Researcher: The target is an outer membrane protein beta-barrel domain-containing protein, with this sequence: MKKLFFIAAAMLGVVSLSAQEKTTSSQFGIKSSVNMSSFNGKDIKDNDYKVGFSAGIYGHFPLTDQFAVQPEVNFTRMGGKYKDEVTEVGNATVKYKNKTTLDYIQVPVMFKYYPAASRFNVEAGPQFGFNMYASNKQQTSTYANNMVYTTEKKVDVKDDVKNFDFGVNFGLGYNVTDNINVGARYYMGLTKITENTDNGTQVGPDVKNHSFSFGVGYSF

The starting minibinder is: EEIRDYPYPIANDRKVDADFDRDPPVGEGGRYFREFLDEILDLLEELLEENGQMTPGARRFLEAAR

The two are predicted to dock like this:
């Protein structure tokens, strides 16, 4: 935790020093968002999205009237769901559910473009993520005799996911006021989530994070 | 590692789904989240002071967030 925080703070510090040489209109702020996330992969069938959230701080450093750089440090809860599977067994109906919850410390570095120096922007940038928590929850429900019988299992799977996540963000933003902004962002993960090594006989899907988020920021 | 088994009347089907959808508490593994929050607020406070941006509103926010 402390090592990751110091790395993120150092990145914020370097960008802040560079921006100070170019401008005096730098701002710092907080942001919070809701997200919908899931996994992508070659062998992944229809997945459902998992609802999550993010909260953190950012520095906003204008470079020109139309361009800015915005490093951020965020806590993000995300993950994914497997599509519910329903099976008939005799006179009973069995429903299977599976979801994964992932908590990250994320460090996006966003480059923002404001067409005609307007309140509107488009943004893109790399994001580094560090996994802090991972769990998997599985549920089996059997419907019979006017009852549903449910078994549910939750497992800490931190050792089964990679510590490091990398990808790119694309987004849109709008400055509602000088202090309040809103935005939408798509995160495309570029690195595999799963930690396990391929031993030549085990073939699992290459799965990567992706998410859509909608958020609000406040600059001081 | 947590296993639960429980019966419901079929009329409670939506409750069963809602229980599945509930995430663990944010304090699960609690030190990382609490340490993150404390460190980020400390960093924000330092940045606001260094840049002359510590307004009374910013100070009230930092006090309330802790």
């Amino acid at each position: 935790m402390k090592k990751l925080f110091f790395i993120a703070a150092a990145m914020l510090g370097v960008v802040s020093l560079s921006a100070q040489e170019k401008t005096t209109s730098s701002q710092f702020g907080i942001k919070s968002s809701v997200n919908m996330s899931s996994f992508n992969g070659k062998d992944i069938k229809d997945n459902d999205y998992k609802v999550g959230f993010s909260a953190g701080i950012y520095g906003h450093f204008p470079l020109t009237d139309q361009f800015a750089v915005q490093p951020e440090v965020n806590f993000t809860r995300m993950g994914g769901k497997y599509k519910d599977e329903v099976t008939e067994v005799g006179n009973a109906t069995v429903k299977y559910k599976n979801k994964t919850t992932l908590d990250y410390i994320q460090v996006p570095v966003m480059f923002k473009y404001y067409p005609a120096a307007s309140r509107f922007n488009v943004e893109a940038g790399p994001q580094f993520g560090f996994n802090m928590y991972a769990s998997n929850k599985q549920q089996t429900s059997t419907y019979a005799n006017n009852m549903v019988y449910t078994t549910e299992k939750k497992v800490d799977v931190k050792d089964d996911v990679k510590n490091f996540d990398f990808g790119v963000n694309f987004g849109l933003g709008y400055n509602v006021t000088d202090n309040i902004n809103v935005g939408a962002r798509y995160y495309m993960g570029l690195t595999k989530i799963t930690e396990n090594t391929d031993n030549g006989t085990q073939v699992g899907p290459d799965v990567k994070n992706h998410s859509f988020s909608f958020g609000v920021g406040y600059s001081f | 590692e947590e296993i639960r088994d429980y019966p419901y009347p079929i009329a409670n089907d939506r409750k069963v789904d809602a229980d599945f959808d509930r995430d663990p508490p944010v304090g699960e593994g609690g030190r990382y989240f609490r340490e993150f929050l404390d460190e980020i607020l400390d960093l924000l406070e330092e940045l606001l002071e260094e840049n002359g941006q510590m307004t009374p509103g910013a100070r009230r926010f930092l006090e309330a967030a802790r």

Modeller: The structures and binding effects here are all computed rather than measured, and may be mistaken.

Researcher: In which direction does changing the binder's proline 24 to tryptophan push binding?

Modeller: Sharply downward, in the prediction. This loop proline rests against target Tyr133 and makes a backbone hydrogen bond to Arg77. The mutant has no reliable pose, so I can only infer that the loop needs proline's compact, rigid ring.

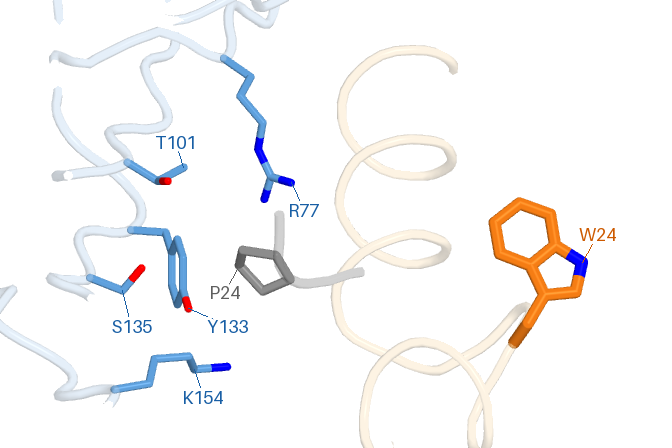
Proline 24 to tryptophan, overlaid on the earlier pose, with the old side chain gray, the new one orange, and target residues including Arg77 and Tyr133 blue. The close-ups each come from a single predicted structure, whose polar contacts are dashed; some don't hold up in repeat predictions, and the text doesn't count them.

Researcher: How would you classify the effect of glutamate 39 to valine?

Modeller: Predicted binding is decreased. Either side chain, on the second helix, touches target Phe5, and binder Val16 and Glu35 even gain packing, so the contacts don't explain the decline. Valine's lower preference for helices may contribute.

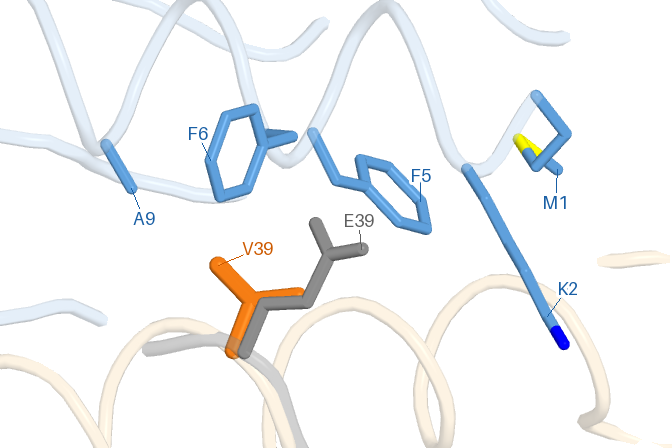
Glutamate 39 to valine, with target Lys2, Phe5 and Phe6.

Researcher: Does aspartate 21 to valine make the binder stickier?

Modeller: No, it is predicted to be far less sticky. Asp21, on the first helix, forms a salt bridge with target Lys81 and a backbone hydrogen bond to Lys99. Valine cannot pair with lysine's charge, which may be why the mutant cannot be placed with confidence.

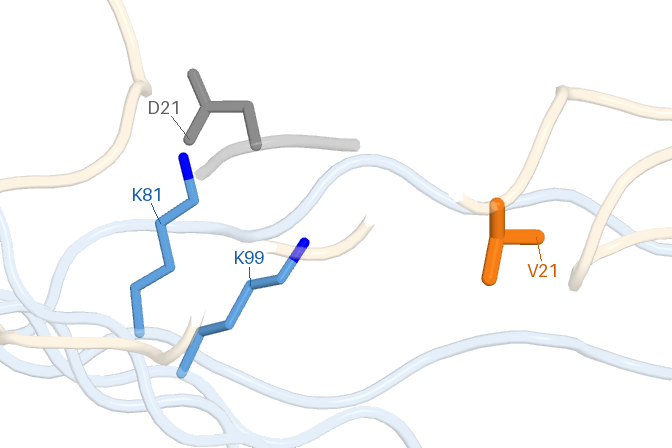
Aspartate 21 to valine on the earlier pose, with target Lys81 and Lys99.

Researcher: Which way does proline 24 to aspartate move binding?

Modeller: Steeply downward, as modelled, with no dependable pose. An acid might seem suited to target Arg77, but it fares as poorly as tryptophan. That points to losing proline's backbone constraint or its fit against target Tyr133, rather than to bulk alone.

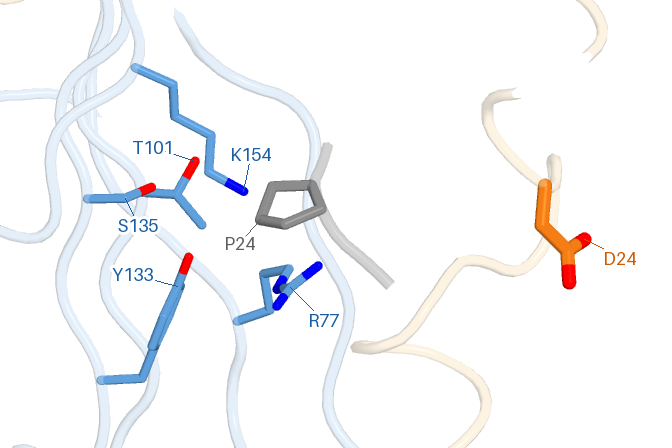
Proline 24 to aspartate on the earlier pose, with target Arg77 and Tyr133.

Researcher: Is binding increased, decreased or unchanged by glutamate 28 to asparagine?

Modeller: Greatly decreased, in the prediction. Glu28, on the second helix, lies against target Tyr133 and pairs with Lys154. Asparagine is shorter, neutral and less suited to a helix, but without a trustworthy pose I cannot say which difference matters.

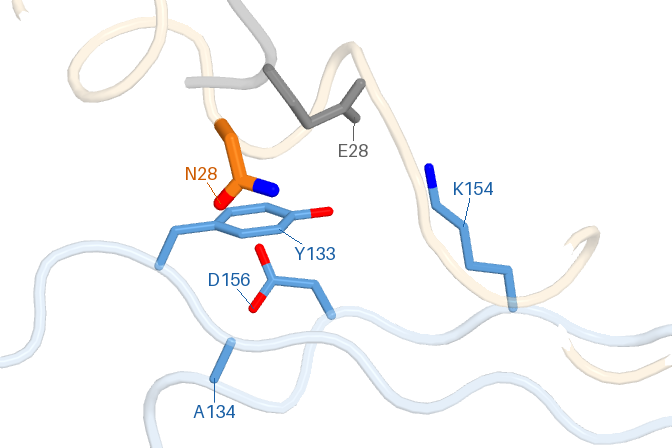
Glutamate 28 to asparagine on the earlier pose, with target Tyr133 and Lys154.

Researcher: Is the binder stickier with aspartate 21 to isoleucine?

Modeller: No, it is expected to be much less sticky, and its placement is uncertain. Like valine, isoleucine puts a branched hydrocarbon where a carboxylate meets target Lys81. Both results suggest that the charge matters, though branching could also strain the binder's backbone.

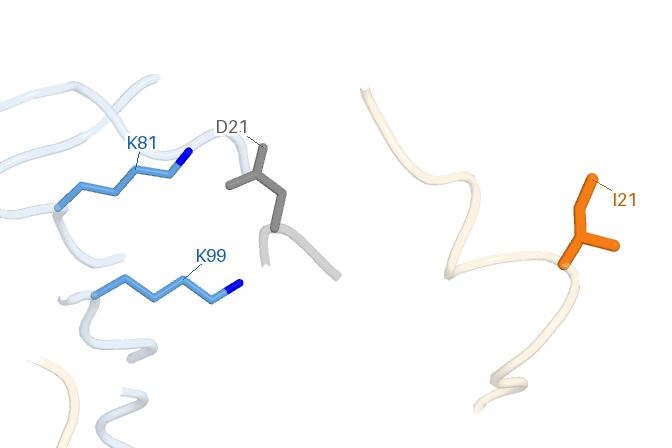
Aspartate 21 to isoleucine on the earlier pose, with target Lys81 and Lys99.

Researcher: Where does aspartate 23 to histidine push binding?

Modeller: Far downward, by prediction. This loop aspartate bridges target Lys50 and Lys99 while leaning on Arg77. Histidine is larger and brings no negative charge to that basic cluster, a plausible reason why no convincing complex emerges.

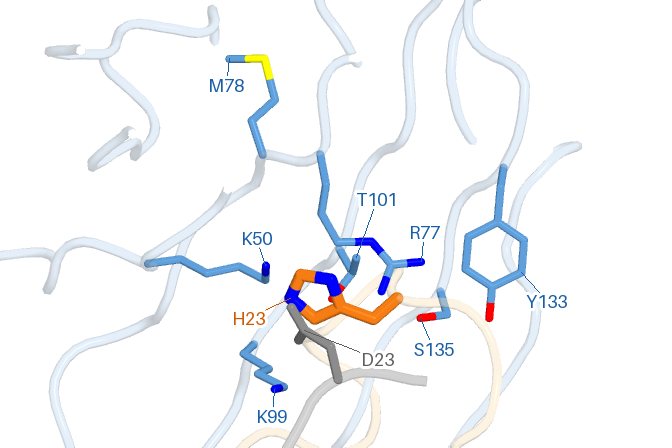
Aspartate 23 to histidine on the earlier pose, with target Lys50, Arg77 and Lys99.

Researcher: Classify the effect of arginine 4 to serine.

Modeller: Predicted binding is increased, and this mutant becomes the incumbent. Arg4, on the binder's strand, forms a salt bridge with target Glu152 but sits near the positive Lys137. Serine gives up the bridge and keeps the backbone hydrogen bond to Glu152, so relief of repulsion may explain the gain. The pose also shifts: binder Phe33 gains packing on target Val73, Asn74 and Ile105, while binder Glu28 loses its contacts with Tyr133 and Lys154, which appear dispensable here.

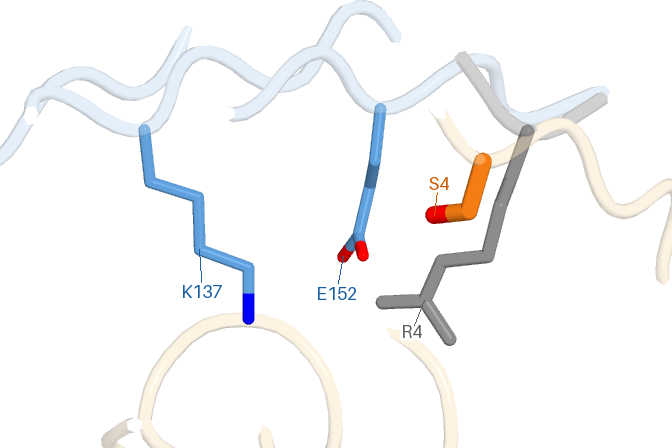
Arginine 4 to serine, with target Lys137 and Glu152.

Researcher: Does phenylalanine 61 to arginine make that incumbent stickier?

Modeller: No, far less sticky, as computed. From the third helix, Phe61 covers target Phe28, Gly29, Ile30, Ile57 and Phe220. Arginine still touches Phe220 and hydrogen bonds to target Tyr218, but that probably cannot repay leaving most of this hydrophobic patch.

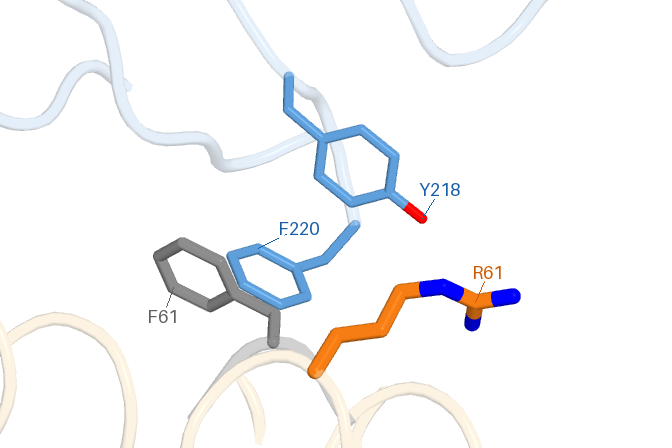
Phenylalanine 61 to arginine in the mutant's pose, with target Tyr218 and Phe220.

Researcher: In which direction does aspartate 23 to serine take binding?

Modeller: Strongly downward in the prediction, with no settled pose. Serine is small and can hydrogen bond, so crowding is an unlikely cause. As with histidine, the salt bridges to target Lys50 and Lys99 cannot form.

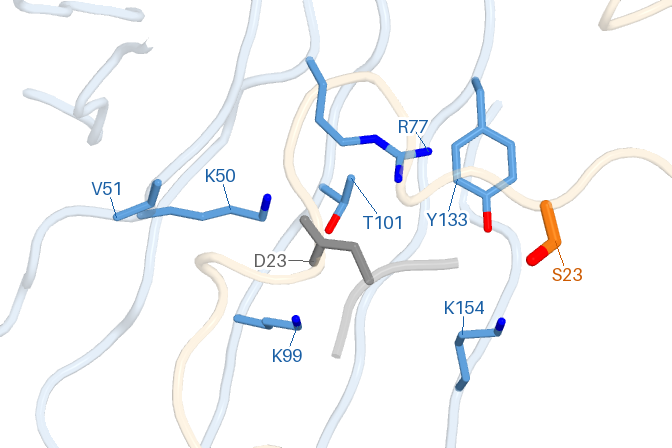
Aspartate 23 to serine on the earlier pose, with target Lys50, Arg77 and Lys99.

Researcher: How do you classify tyrosine 8 to asparagine?

Modeller: Modelled binding is greatly decreased. Tyr8, on the strand, pairs backbone to backbone with target Val148, whereas asparagine holds no lasting contact. The pose shifts, and binder Asp17 loses its salt bridge to target Lys95. Tyrosine favors strands more than asparagine does, so it may support the binder's local shape.

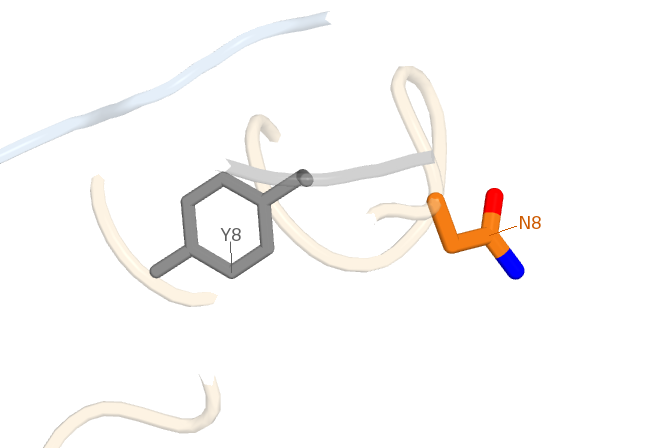
Tyrosine 8 to asparagine in the mutant's pose, with no target residue near enough to draw.

Researcher: Does phenylalanine 20 to glutamine give a stickier binder?

Modeller: No, a less sticky one is predicted. Phe20, on the first helix, nestles against target Lys97 to Lys99 and Lys137 to Gln139, with backbone hydrogen bonds to Lys99 and Lys137. Glutamine makes no consistent contact, and the binder sits differently. The broad ring probably anchors it across these target strands.

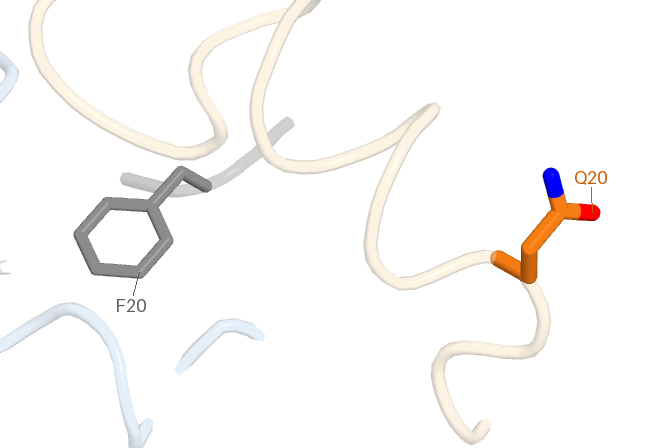
Phenylalanine 20 to glutamine in the mutant's pose, with no target residue within drawing range.

Researcher: Which way does aspartate 19 to asparagine push binding?

Modeller: Far downward, as computed, leaving the pose unresolved. Asp19, on the first helix, makes a backbone hydrogen bond to target Lys137, which asparagine could also make, so the contact doesn't explain it. The negative charge may matter near the target's lysines.

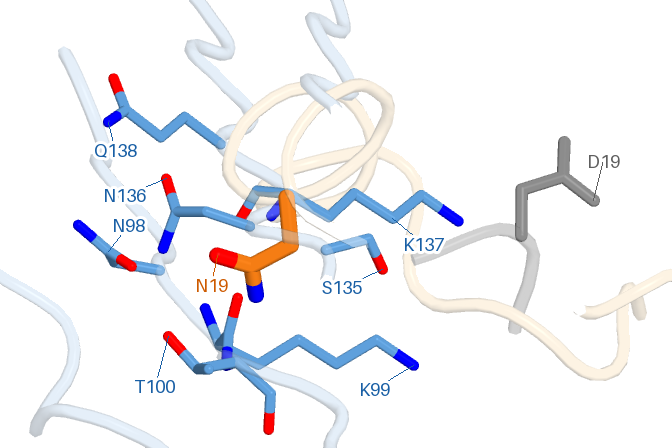
Aspartate 19 to asparagine on the earlier pose, with target Lys99 and Lys137.

Researcher: Does aspartate 23 to glutamate leave binding increased, decreased or unchanged?

Modeller: Heavily decreased, in the prediction, with no credible placement. Glutamate keeps the charge but is a methylene longer. Taken with histidine and serine, this suggests that target Lys50, Arg77 and Lys99 call for both aspartate's charge and its short reach.

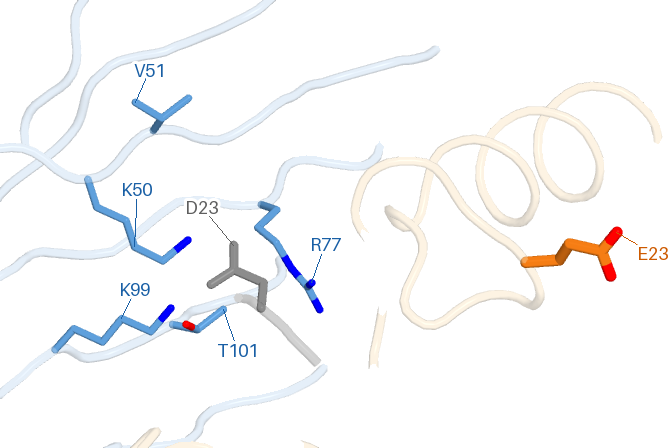
Aspartate 23 to glutamate on the earlier pose, with target Lys50, Arg77 and Lys99.

Researcher: Does isoleucine 10 to aspartate make it stickier?

Modeller: No, about equally sticky by prediction, so the incumbent stays. This loop isoleucine touches target Asn146 and Met147, while aspartate finds no steady partner. Binder Asp13 gains a salt bridge to target Lys95, perhaps offsetting the lost packing and the loss of binder Tyr8's backbone bond to Val148.

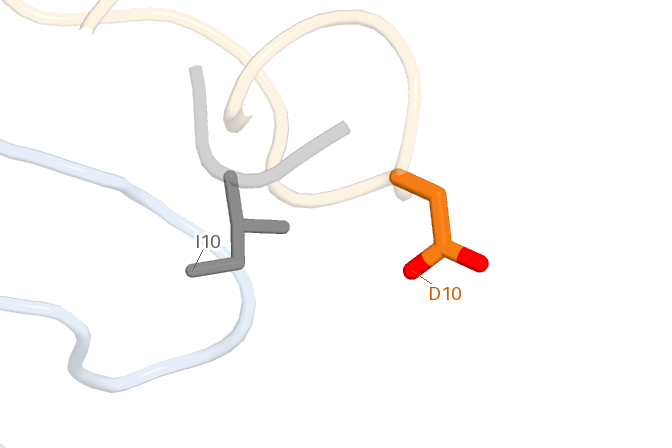
Isoleucine 10 to aspartate in the mutant's pose, with no target residue close enough to show.

Researcher: In which direction does glycine 29 to serine push binding?

Modeller: Upward, as modelled, and it joins Ser4 in the incumbent. Gly29, on the second helix, only grazes target Phe75 and Met132. Serine hydrogen bonds to target Asp103 and packs against it and Met132, although binder Tyr32 loses its contact with Met132. The hydroxyl likely helps by giving the carboxylate a partner, and replacing glycine may steady the helix.

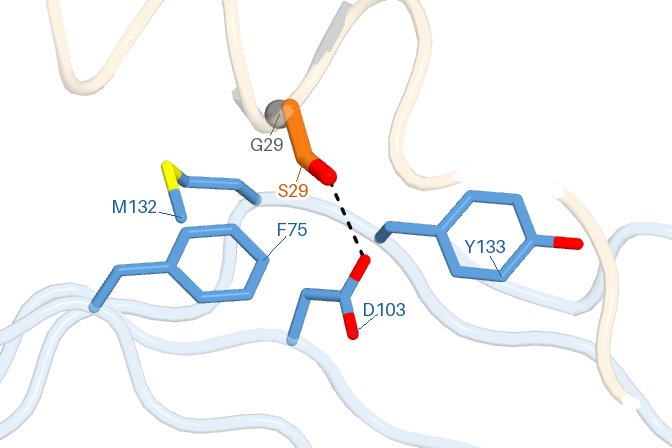
Glycine 29 to serine, with target Phe75, Asp103 and Met132.

Researcher: Classify the effect of valine 16 to alanine.

Modeller: Expected binding is greatly decreased. This first-helix position keeps its backbone hydrogen bond to target Gln139, so its own contact offers no explanation. Elsewhere, binder Phe20 and Tyr32 gain contacts, but Glu1 loses its hold on target Lys153 and Glu2 its backbone bond to Lys154. Valine's bulk may indirectly help seat the binder's strand.

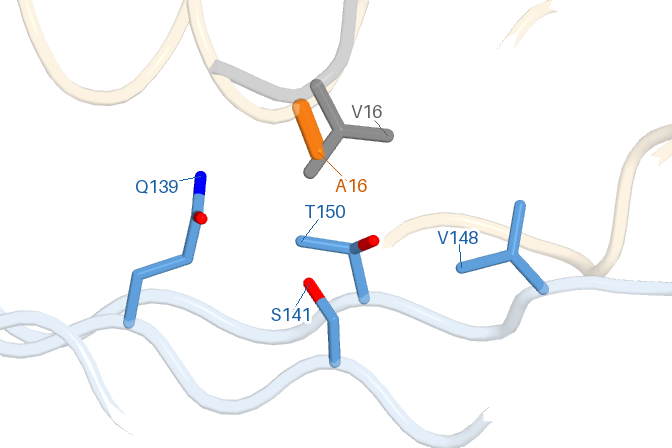
Valine 16 to alanine, with target Gln139, Val148 and Thr150.

Researcher: Is the binder stickier with leucine 47 to tyrosine?

Modeller: No, predicted stickiness is about the same, and the incumbent keeps leucine. On the second helix, Leu47 touches target Val15, while tyrosine meets neighboring Ser16. Binder Glu2 also loses its salt bridge to target Lys154. Trading one small contact for another seems to cost little.

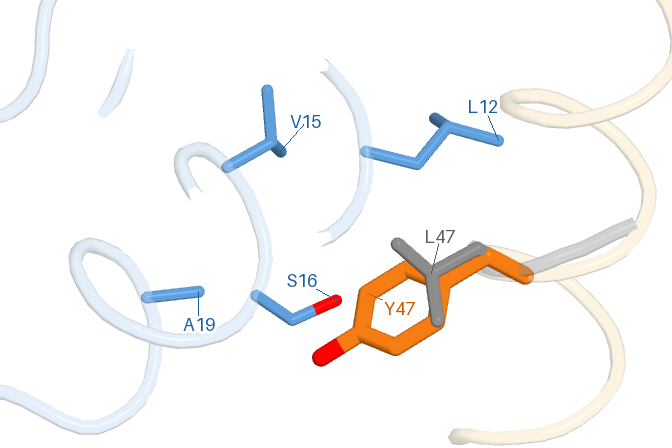
Leucine 47 to tyrosine, with target Val15 and Ser16.

Researcher: Which design is best overall?

Modeller: The one combining arginine 4 to serine with glycine 29 to serine. It is predicted to bind far better than the start, with a confidently modelled interface: EEISDYPYPIANDRKVDADFDRDPPVGESGRYFREFLDEILDLLEELLEENGQMTPGARRFLEAAR

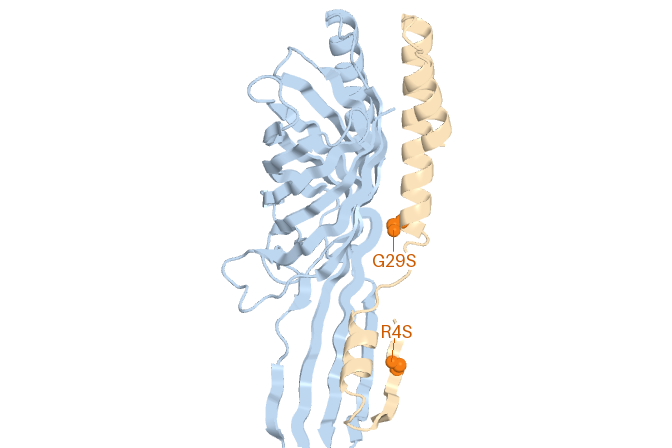
The final complex, with the target pale blue, the binder pale orange, and the substituted Ser4 and Ser29 side chains as orange spheres.

Researcher: What does this target want from a binder?

Modeller: The predictions favor a strand that pairs with the target's backbone from Val148 to Lys154, with tyrosine at binder position 8 and a small neutral residue at 4, near target Lys137. Along the lysine-rich surface, they favor the binder's Asp19, Asp21 and Asp23, together with Val16, the aromatic Phe20 and the rigid Pro24. On the later helices, they favor keeping Glu28 and Glu39, a serine at 29 facing target Asp103, and hydrophobic rings at 33 and 61 for the patches around target Val73 and Phe28.

They argue against removing those acids, lengthening Asp23, shrinking Val16, or replacing Tyr8, Phe20 or Phe61 with polar, nonaromatic side chains. Binder positions 10 and 47 look more tolerant, though that rests on a single substitution each.